# Designing a minibinder against a bacterial cupin

The target is a bacterial cupin, or possibly one domain of it: MDATSTIFEDNDRVRVTEWRFEPGEETGWHRHELDYTVVPISTGTLTIVDRSGTETLNHMSDGIPYFRYAGAEHNVINRSDSELAFIEIEII

The starting minibinder is: MKKKKKKKGDLTEEERMAEFRAGLIEWMGQLFQSPLFQEFLRENPDLQPEYENFKRELEEFDENLDEEDFSEMLRGFAAILLAYLRWKRKKKKS

Computed backbone of the complex, before any changes:
């Protein structure tokens, strides 16, 4: 089951996307081509599955942003029992 | 011929983050100036004081803001941004 994405801005300077995950939903495989910041709008833990199949846990805290460099290639999965959501801001 | 190294992409993490923060602040200004966002403010007057306070804080932004201060500012922006995005979604339904 695929997570819901909503694009709020997509131009030559910025891309702003909301990601919303019901329990069990996932982004699917993707590669981040741009540096980005995540602004969590819920608190909880996402499971990150990389190309080797290694799983890591990424804990989000509501309102505490974090930055990531471009280059990650992974699938992001909500294996918790709560809806999780965040805003992803990519600067070009 | 040797291609240029991607030195900007290999800058220190702090330098990459600072560059990202500057771009984010620029985008915030563009968003706040947009006609759709201004319509959002007119339709949600209860948010006007919070927006004006945040806009004043944003104009006082020192590009050397430490991570804790930037995170606090971003949390304030997130509140405004989320209210705007929720309003925008409802607007499309009508």
């Amino acid at each position: 089951m695929d997570a819901t994405s909503t694009i709020f801005e997509d131009n030559d300077r910025v891309r702003v996307t909301e990601w919303r995950f019901e329990p069990g939903e996932e982004t699917g495989w993707h590669r981040h081509e741009l540096d980005y910041t995540v602004v969590p709008i819920s608190t909880g833990t996402l499971t990150i599955v990389d190309r080797s199949g290694t799983e890591t846990l990424n804990h989000m805290s509501d309102g505490i942003p974090y930055f990531r460099y471009a280059g990650a290639e992974h699938n992001v999965i909500n294996r918790s029992d709560s809806e999780l959501a965040f805003i992803e801001i990519e600067i070009i | 011929m040797k291609k240029k190294k991607k030195k900007k992409g290999d800058l220190t993490e702090e330098e990459r983050m600072a560059e990202f923060r500057a771009g984010l602040i620029e985008w915030m200004g563009q968003l706040f100036q947009s006609p759709l966002f201004q319509e959002f403010l007119r339709e949600n007057p209860d948010l006007q004081p919070e927006y004006e306070n945040f806009k004043r804080e944003l104009e006082e932004f020192d590009e050397n803001l430490d991570e804790e201060d930037f995170s606090e500012m971003l949390r304030g922006f997130a509140a405004i941004l989320l209210a705007y995005l929720r309003w925008k979604r409802k607007k499309k339904k009508s």

All structures and binding effects described here come from computation, and none has been measured.

## Helix 1 and the target's Y69 loop

Is the E13->M + Q30->D + L81->R variant a better binder than its parent, the starting design?

Prediction: No, it is a far poorer binder and is dropped. In the parent, E13 of helix 1 rests against target Y69 and makes a backbone hydrogen bond with it. Q30, in the same helix, only grazes target R13, and L81 of helix 4 has no lasting contact. The variant cannot be placed on the target with confidence, so the damage cannot be traced to one substitution.

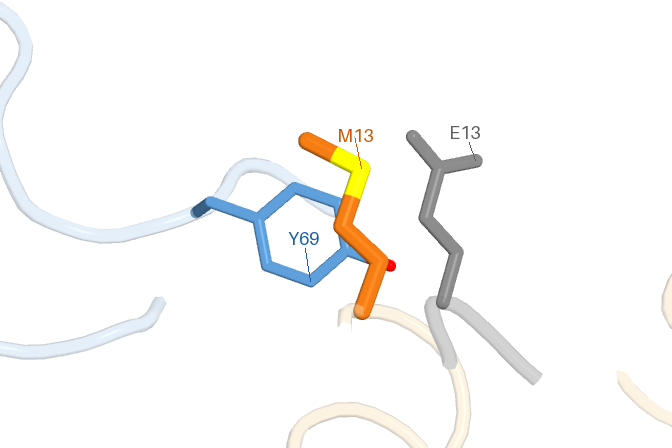
E13->M beside target Y69, with the old side chain in gray, the new one in orange and the target in blue. Throughout, dashed lines are the polar contacts of just the one model drawn; the description keeps to bonds found in a majority of the models.

Is R16->E a favourable change for binding?

Prediction: It is neutral, and the parent stays. R16 in helix 1 forms a salt bridge with target D35 and lies against Y69. Glutamate keeps the Y69 contact but brings a like charge close to D35, while binder L81 gains packing on target I89. Either the salt bridge is worth little or the new packing offsets its loss.

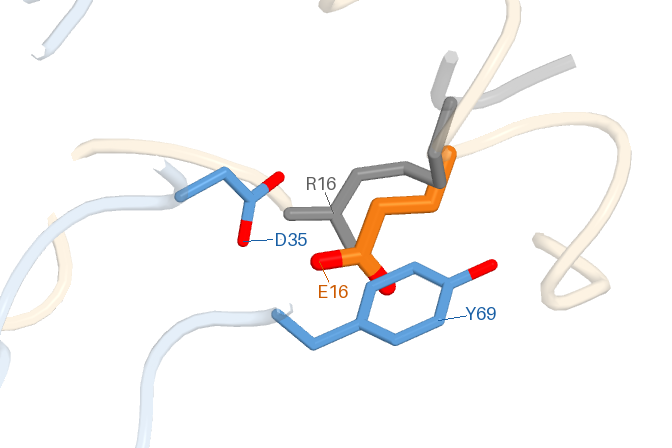
R16->E with target D35 and Y69.

## The target's strands

How does F20->H alter the interaction with the target?

Prediction: The interaction is enhanced, and this variant becomes the parent. F20 in helix 1 sits against target D35, Y36, T37, F67 and I91. Histidine gives up D35, still packs against Y36, F67 and I91, and forms a hydrogen bond with T37. A ring that also offers a partner to the threonine hydroxyl probably suits this partly polar patch.

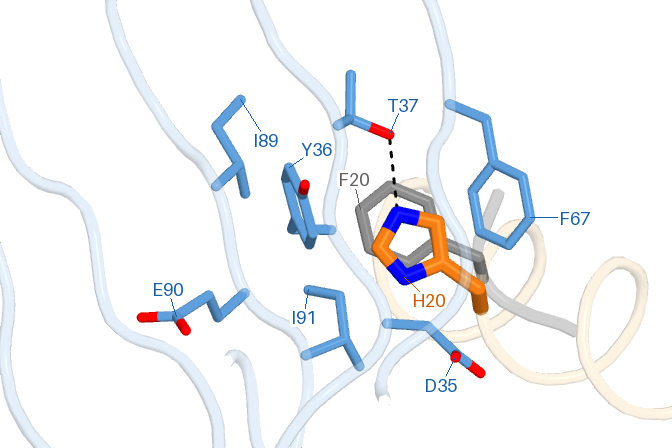
F20->H among target D35, Y36, T37, F67 and I91.

Does L24->A make a better binder than the parent?

Prediction: No, it makes a much poorer one and is discarded. L24, a turn further along helix 1, covers target I89 and I91, whereas alanine scarcely reaches I91. The short side chain most likely leaves this hydrophobic surface poorly covered.

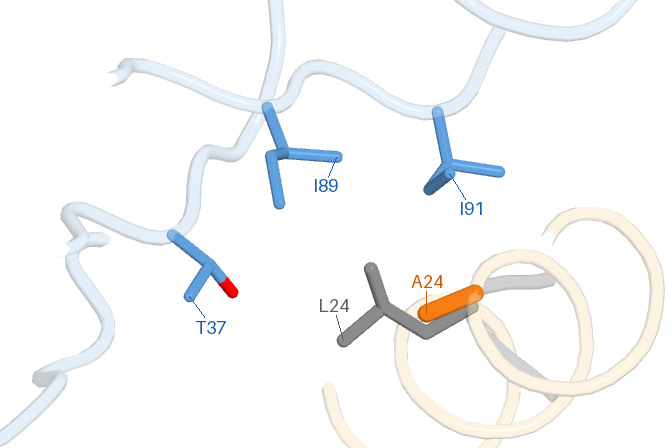
L24->A near target T37, I89 and I91.

Is R89->K favourable for binding?

Prediction: It is neither favourable nor harmful, so R89 stays. This helix 4 arginine pairs with target E18 but also lies near the like charge of target R20. Lysine keeps both relationships and adds packing against target F8, apparently too little to matter.

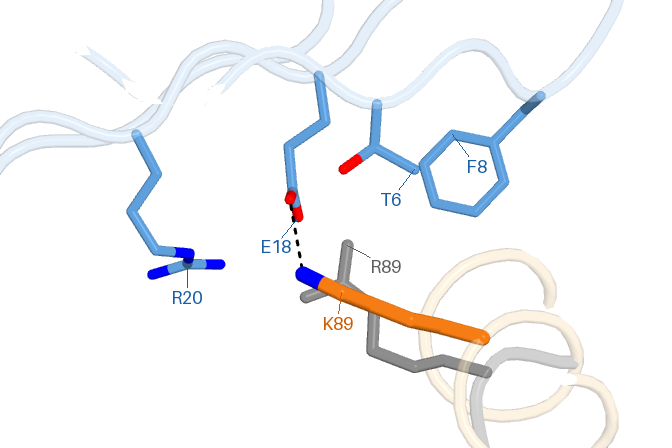
R89->K with target F8, E18 and R20.

## Edges and centre of the interface

What does K3->R + E13->L + S71->Q + K92->R do to the interaction?

Prediction: It enhances the interaction, and all four substitutions pass into the new parent. L13 retains the packing and backbone hydrogen bond that glutamate makes with target Y69. In helix 4, Q71 and R92 now brush target P65 and T6 respectively, while loop residue 3 stays clear of the target. Leucine may be a better neighbour for the tyrosine ring, but these small differences do not explain the gain.

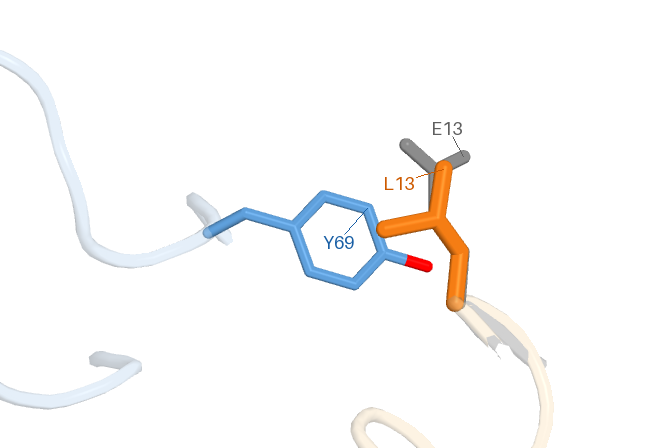
E13->L beside target Y69.

Is the G23->Y + W27->L + A78->W variant a better binder than the parent?

Prediction: No, it is far poorer and is set aside. In the parent, W27 of helix 1 spreads across target E9, V14, V16 and I89. G23 lies just within reach of target I91, and A78 of helix 4 of target V39, G63 and P65. No reliable binding arrangement emerges for the variant. Large rings at the two small positions may crowd the interface, and losing W27 may also cost packing.

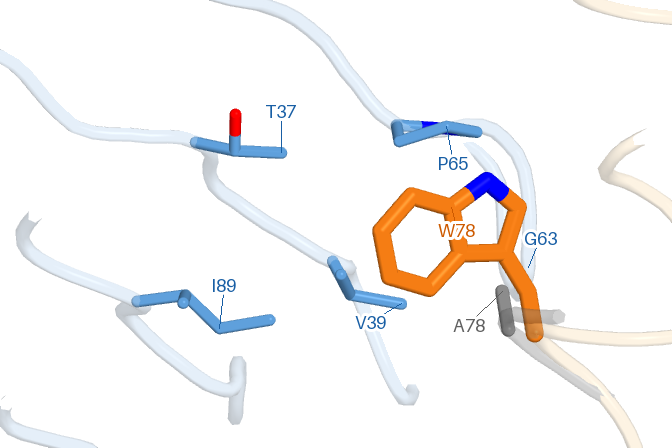
A78->W near target V39, G63 and P65.

Is R16->A + Q30->I + L81->N a favourable change?

Prediction: No, it is strongly unfavourable, and the parent stands. A16 still touches target Y69 but loses the D35 salt bridge. I30, like glutamine, only skims target R13. L81 lightly touches target I87 and I89, asparagine only I87, and binder A78 gains packing on target V39. Since R16->E also breaks the salt bridge and is neutral, that loss alone is an unlikely cause. A polar N81 beside hydrophobic residues may contribute.

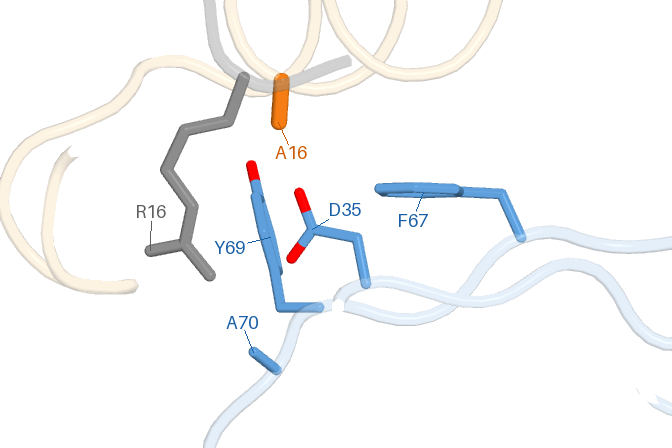
R16->A with target D35 and Y69.

## Helix 1 contacts and their helix 4 neighbours

How does H20->Q + R75->W + L82->I affect the interaction?

Prediction: The interaction is greatly diminished, and the variant is dropped. Q20 keeps the hydrogen bond to target T37 and the packing on F67 and I91, but trades Y36 for D35. In helix 4, W75 adds target P65 to its I64 contact, and I82 adds target G63 to V39 and I41. Binder L13 loses its backbone hydrogen bond to target Y69. The ring at position 20 may matter as well as its hydrogen bond, though either helix 4 substitution could be responsible.

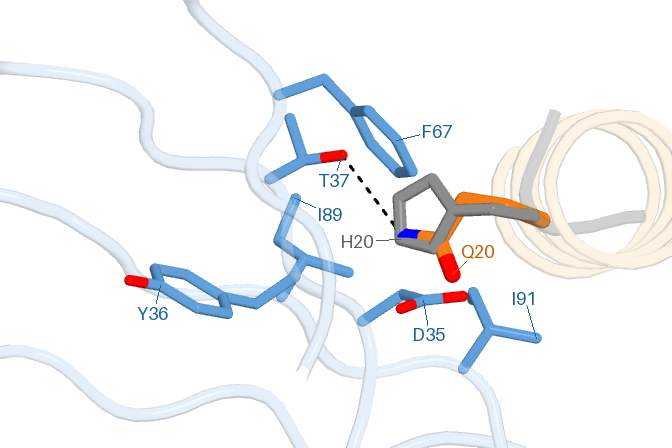
H20->Q among target D35, Y36, T37, F67 and I91.

Does K8->N + R16->N + H20->M give a better binder than the parent?

Prediction: No, it gives a far poorer one, which is not kept. The binder shifts on the target. M20 packs only against target D35, losing histidine's T37 hydrogen bond and its contacts with Y36, F67 and I91. N16 keeps target Y69 but not the salt bridge, and loop residue 8 swaps faint contacts with target E33 and L34 for one with A70. Losing the anchor at position 20 is a plausible cause, though it is not tested alone.

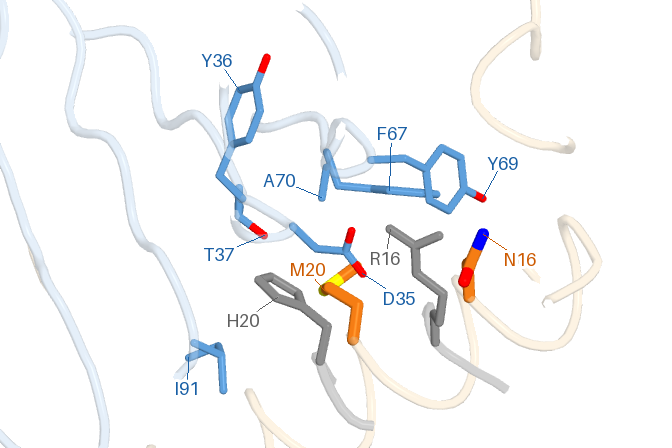
H20->M and R16->N with target D35, Y36, T37, F67, Y69 and I91.

Is L24->A + E26->D + R75->D + R89->Y favourable for binding?

Prediction: No, it is very unfavourable, and the parent remains. A24 again gives up the packing on target I89 and I91, while D26 in helix 1 preserves a salt bridge to target R13. D75 leaves target I64 and barely meets P65. Y89 packs against target T6 and F8 but cannot form the salt bridge to E18, and binder L13 loses its hydrogen bond to target Y69. L24->A is very damaging alone, so it may account for the outcome.

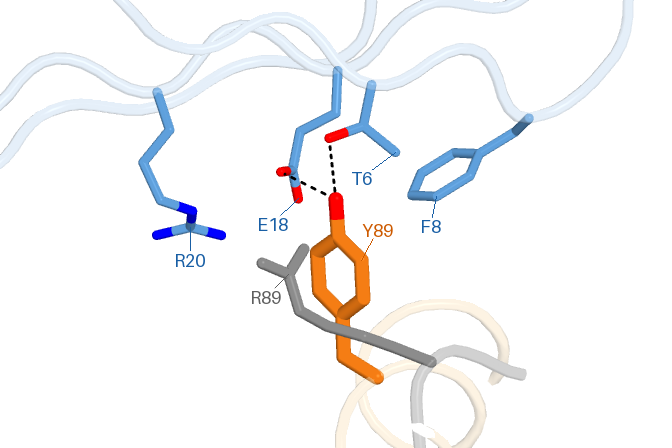
R89->Y with target T6, F8, E18 and R20.

How does R16->Y + L24->K + W27->I alter the interaction?

Prediction: It leaves the strength about unaltered, and the parent is retained. The binder nevertheless sits differently. Y16 has no stable contact, and K24 takes over the salt bridge to target D35 while packing against F67 and I91. I27 leaves the tryptophan's site for target R13 and I91. Binder L13 and M17 lose target Y69 and F67, but binder M28 moves onto target T37, I89 and I91. M28 may thus compensate by covering the surface that L24 covers in the parent.

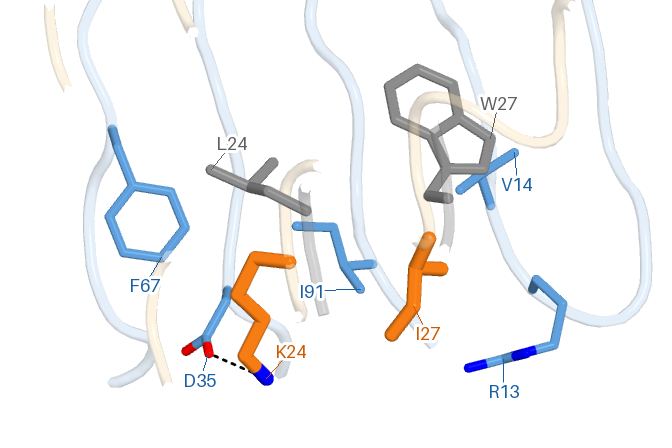
W27->I and L24->K near target R13, V14, D35, F67 and I91, with the old binder overlaid on the new arrangement.

## Helix 4 and the strand surface it shares with helix 1

Is the R75->E + K88->R + R89->K variant a better binder than the parent?

Prediction: Yes, it is the better binder and becomes the parent. All three substitutions lie in helix 4. R88 keeps lysine's packing on target F8 and the hydrogen bond to its backbone, and adds a salt bridge with target E9. K89 keeps its pairing with target E18 and gains F8. E75 touches target P65 as well as I64, and binder Q71 gains a hydrogen bond to the P65 backbone. R89->K is neutral alone in an earlier parent, so the other two are likelier contributors.

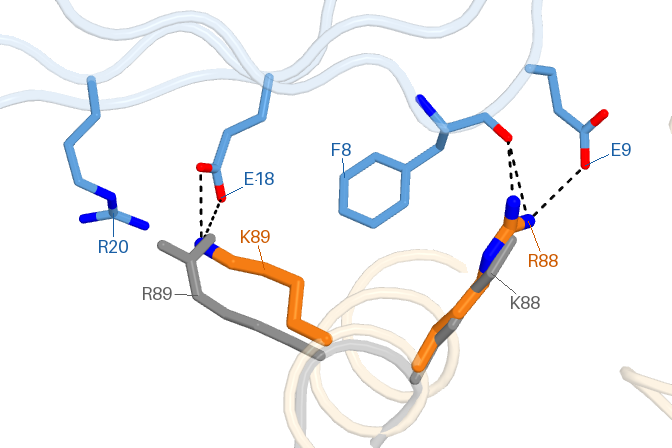
R89->K and K88->R with target F8, E9, E18 and R20.

Is K5->I + A78->T + L81->I + K89->Q a favourable change?

Prediction: No, it is unfavourable and is not carried forward. Q89 stays against target F8 but loses the E18 salt bridge, and binder R88 stops packing on F8. T78 moves from target P65 to V39 and G63, and I81 loses leucine's slight contact with target I89. Loop residue 5 remains off the interface. A looser hold around F8 and E18 may explain the decline.

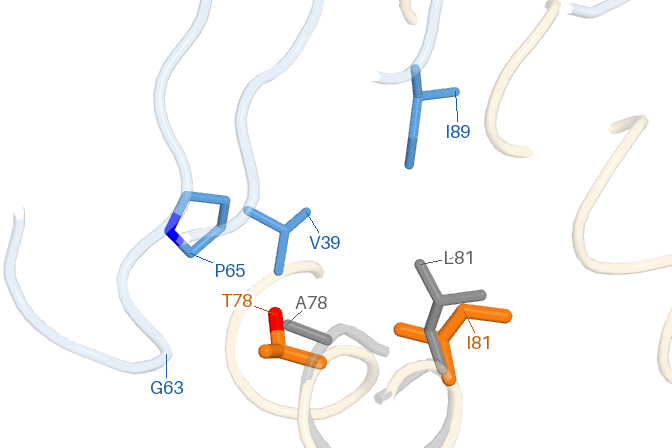
A78->T and L81->I near target V39, G63, P65 and I89.

What does M17->E + W27->Y + L65->S do to the interaction?

Prediction: It leaves the interaction essentially unchanged, so the parent stays. Y27 still covers target V14 and V16 but no longer I89. E17 in helix 1 keeps methionine's contact with target F67 and adds packing and a hydrogen bond with Y69. Meanwhile binder L13 loses its hydrogen bond to Y69, and binder R16 its packing there. Loop residue 65 makes no lasting contact in either form. The gains and losses appear to cancel.

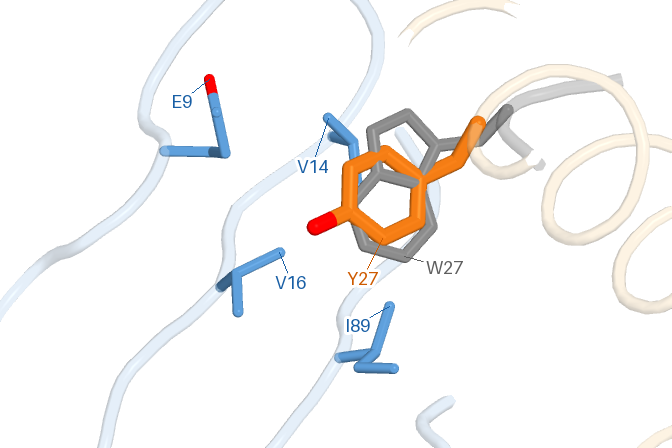
W27->Y with target V14, V16 and I89.

Does K8->R + L24->M + L82->K make a better binder than the parent?

Prediction: No, the two are on par, and the parent is kept. M24 covers target I89 and I91, as leucine does, and also reaches T37, consistent with a need for hydrophobic bulk here. K82 exchanges target V39 for I41 and a salt bridge to D62. Loop residue R8 now grazes target E33, L34, I91 and I92, while binder A78 loses target P65.

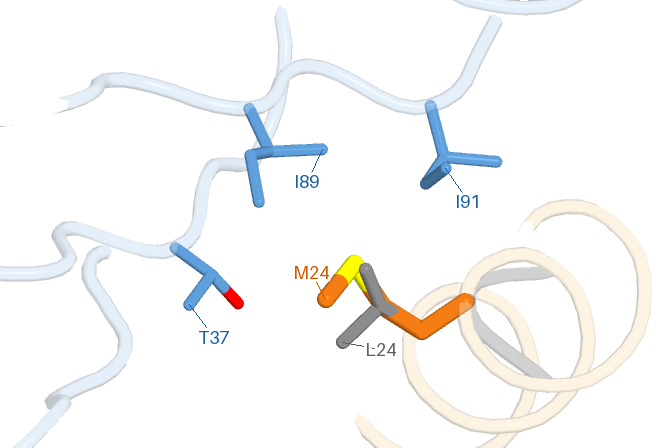
L24->M with target T37, I89 and I91.

Is L82->K favourable on its own?

Prediction: It is neutral, and L82 stays. Lysine gives up leucine's packing on target V39, lies against I41, hydrogen-bonds to the I41 backbone and pairs with D62. These polar contacts probably just repay the lost hydrophobic contact and the cost of displacing water.

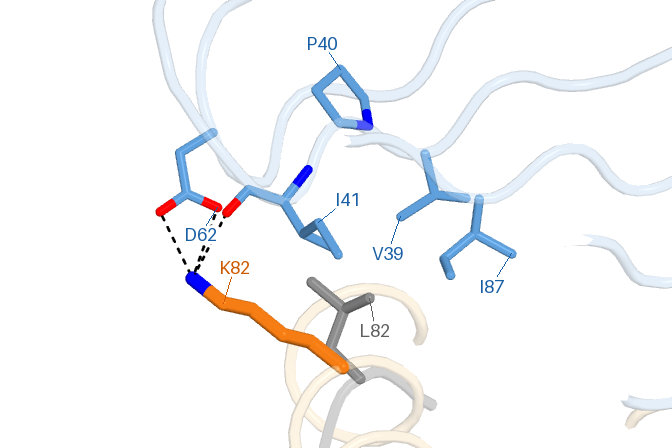
L82->K near target V39, I41 and D62.

How does R16->Y + L74->K + E75->R alter the interaction?

Prediction: The interaction is sharply diminished, and the variant is dropped. In the parent, R16 contacts target D35 and Y69, L74 of helix 4 rests on target P65, and E75 on I64 and P65. The variant has no convincing placement on the target. Y16 and R75 each appear in designs that fare well enough, which casts suspicion on a charged K74 against proline, though the combination could be at fault.

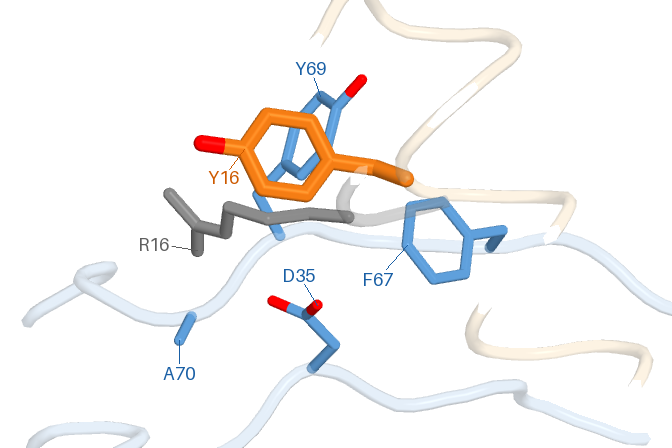
R16->Y with target D35, F67 and Y69.

## The whole interface

The best design carries K3->R + E13->L + F20->H + S71->Q + R75->E + K88->R + R89->K + K92->R. It has a confidently modelled interface and is predicted to bind far better than the starting design.

Its sequence is: MKRKKKKKGDLTLEERMAEHRAGLIEWMGQLFQSPLFQEFLRENPDLQPEYENFKRELEEFDENLDEEDFQEMLEGFAAILLAYLRWRKKKRKS

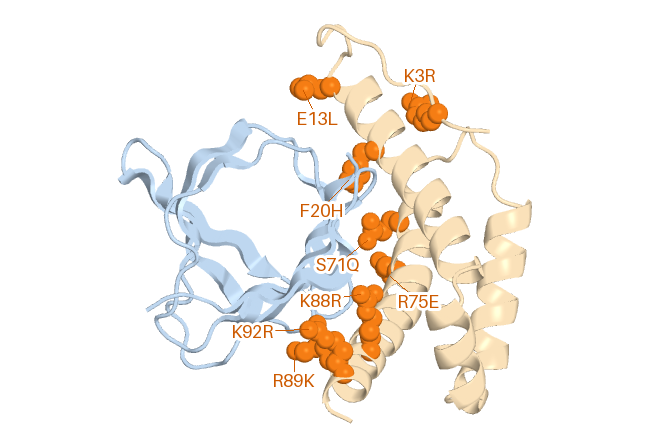
The final complex, with the target in pale blue, the binder in pale orange and the side chains that differ from the start as orange spheres.

The predictions favor a binder that covers the target's hydrophobic strands with helices 1 and 4. The clearest preferences are histidine at binder position 20, packing while hydrogen-bonding to target T37, and a sizeable hydrophobic residue at 24 over target I89 and I91. The best design also sets an aromatic ring at 27 against target V14 and V16, L13 and M17 against target Y69 and F67, L74 against target P65, and L85 against target F8 and I87.

At the edge, the predictions favor positive side chains at binder positions 88 and 89, facing target E9 and E18, together with Q71 and E75 by the target's P65 loop, although these are adopted only in groups. Salt bridges are not always decisive: breaking one at 16 or adding one at 82 makes little predicted difference.

The clearest thing to avoid is alanine at 24. Large rings at 23 and 78, a non-ring side chain at 20, lysine at 74, and polar or charged residues at 81 also warrant caution, though each is seen only alongside other substitutions.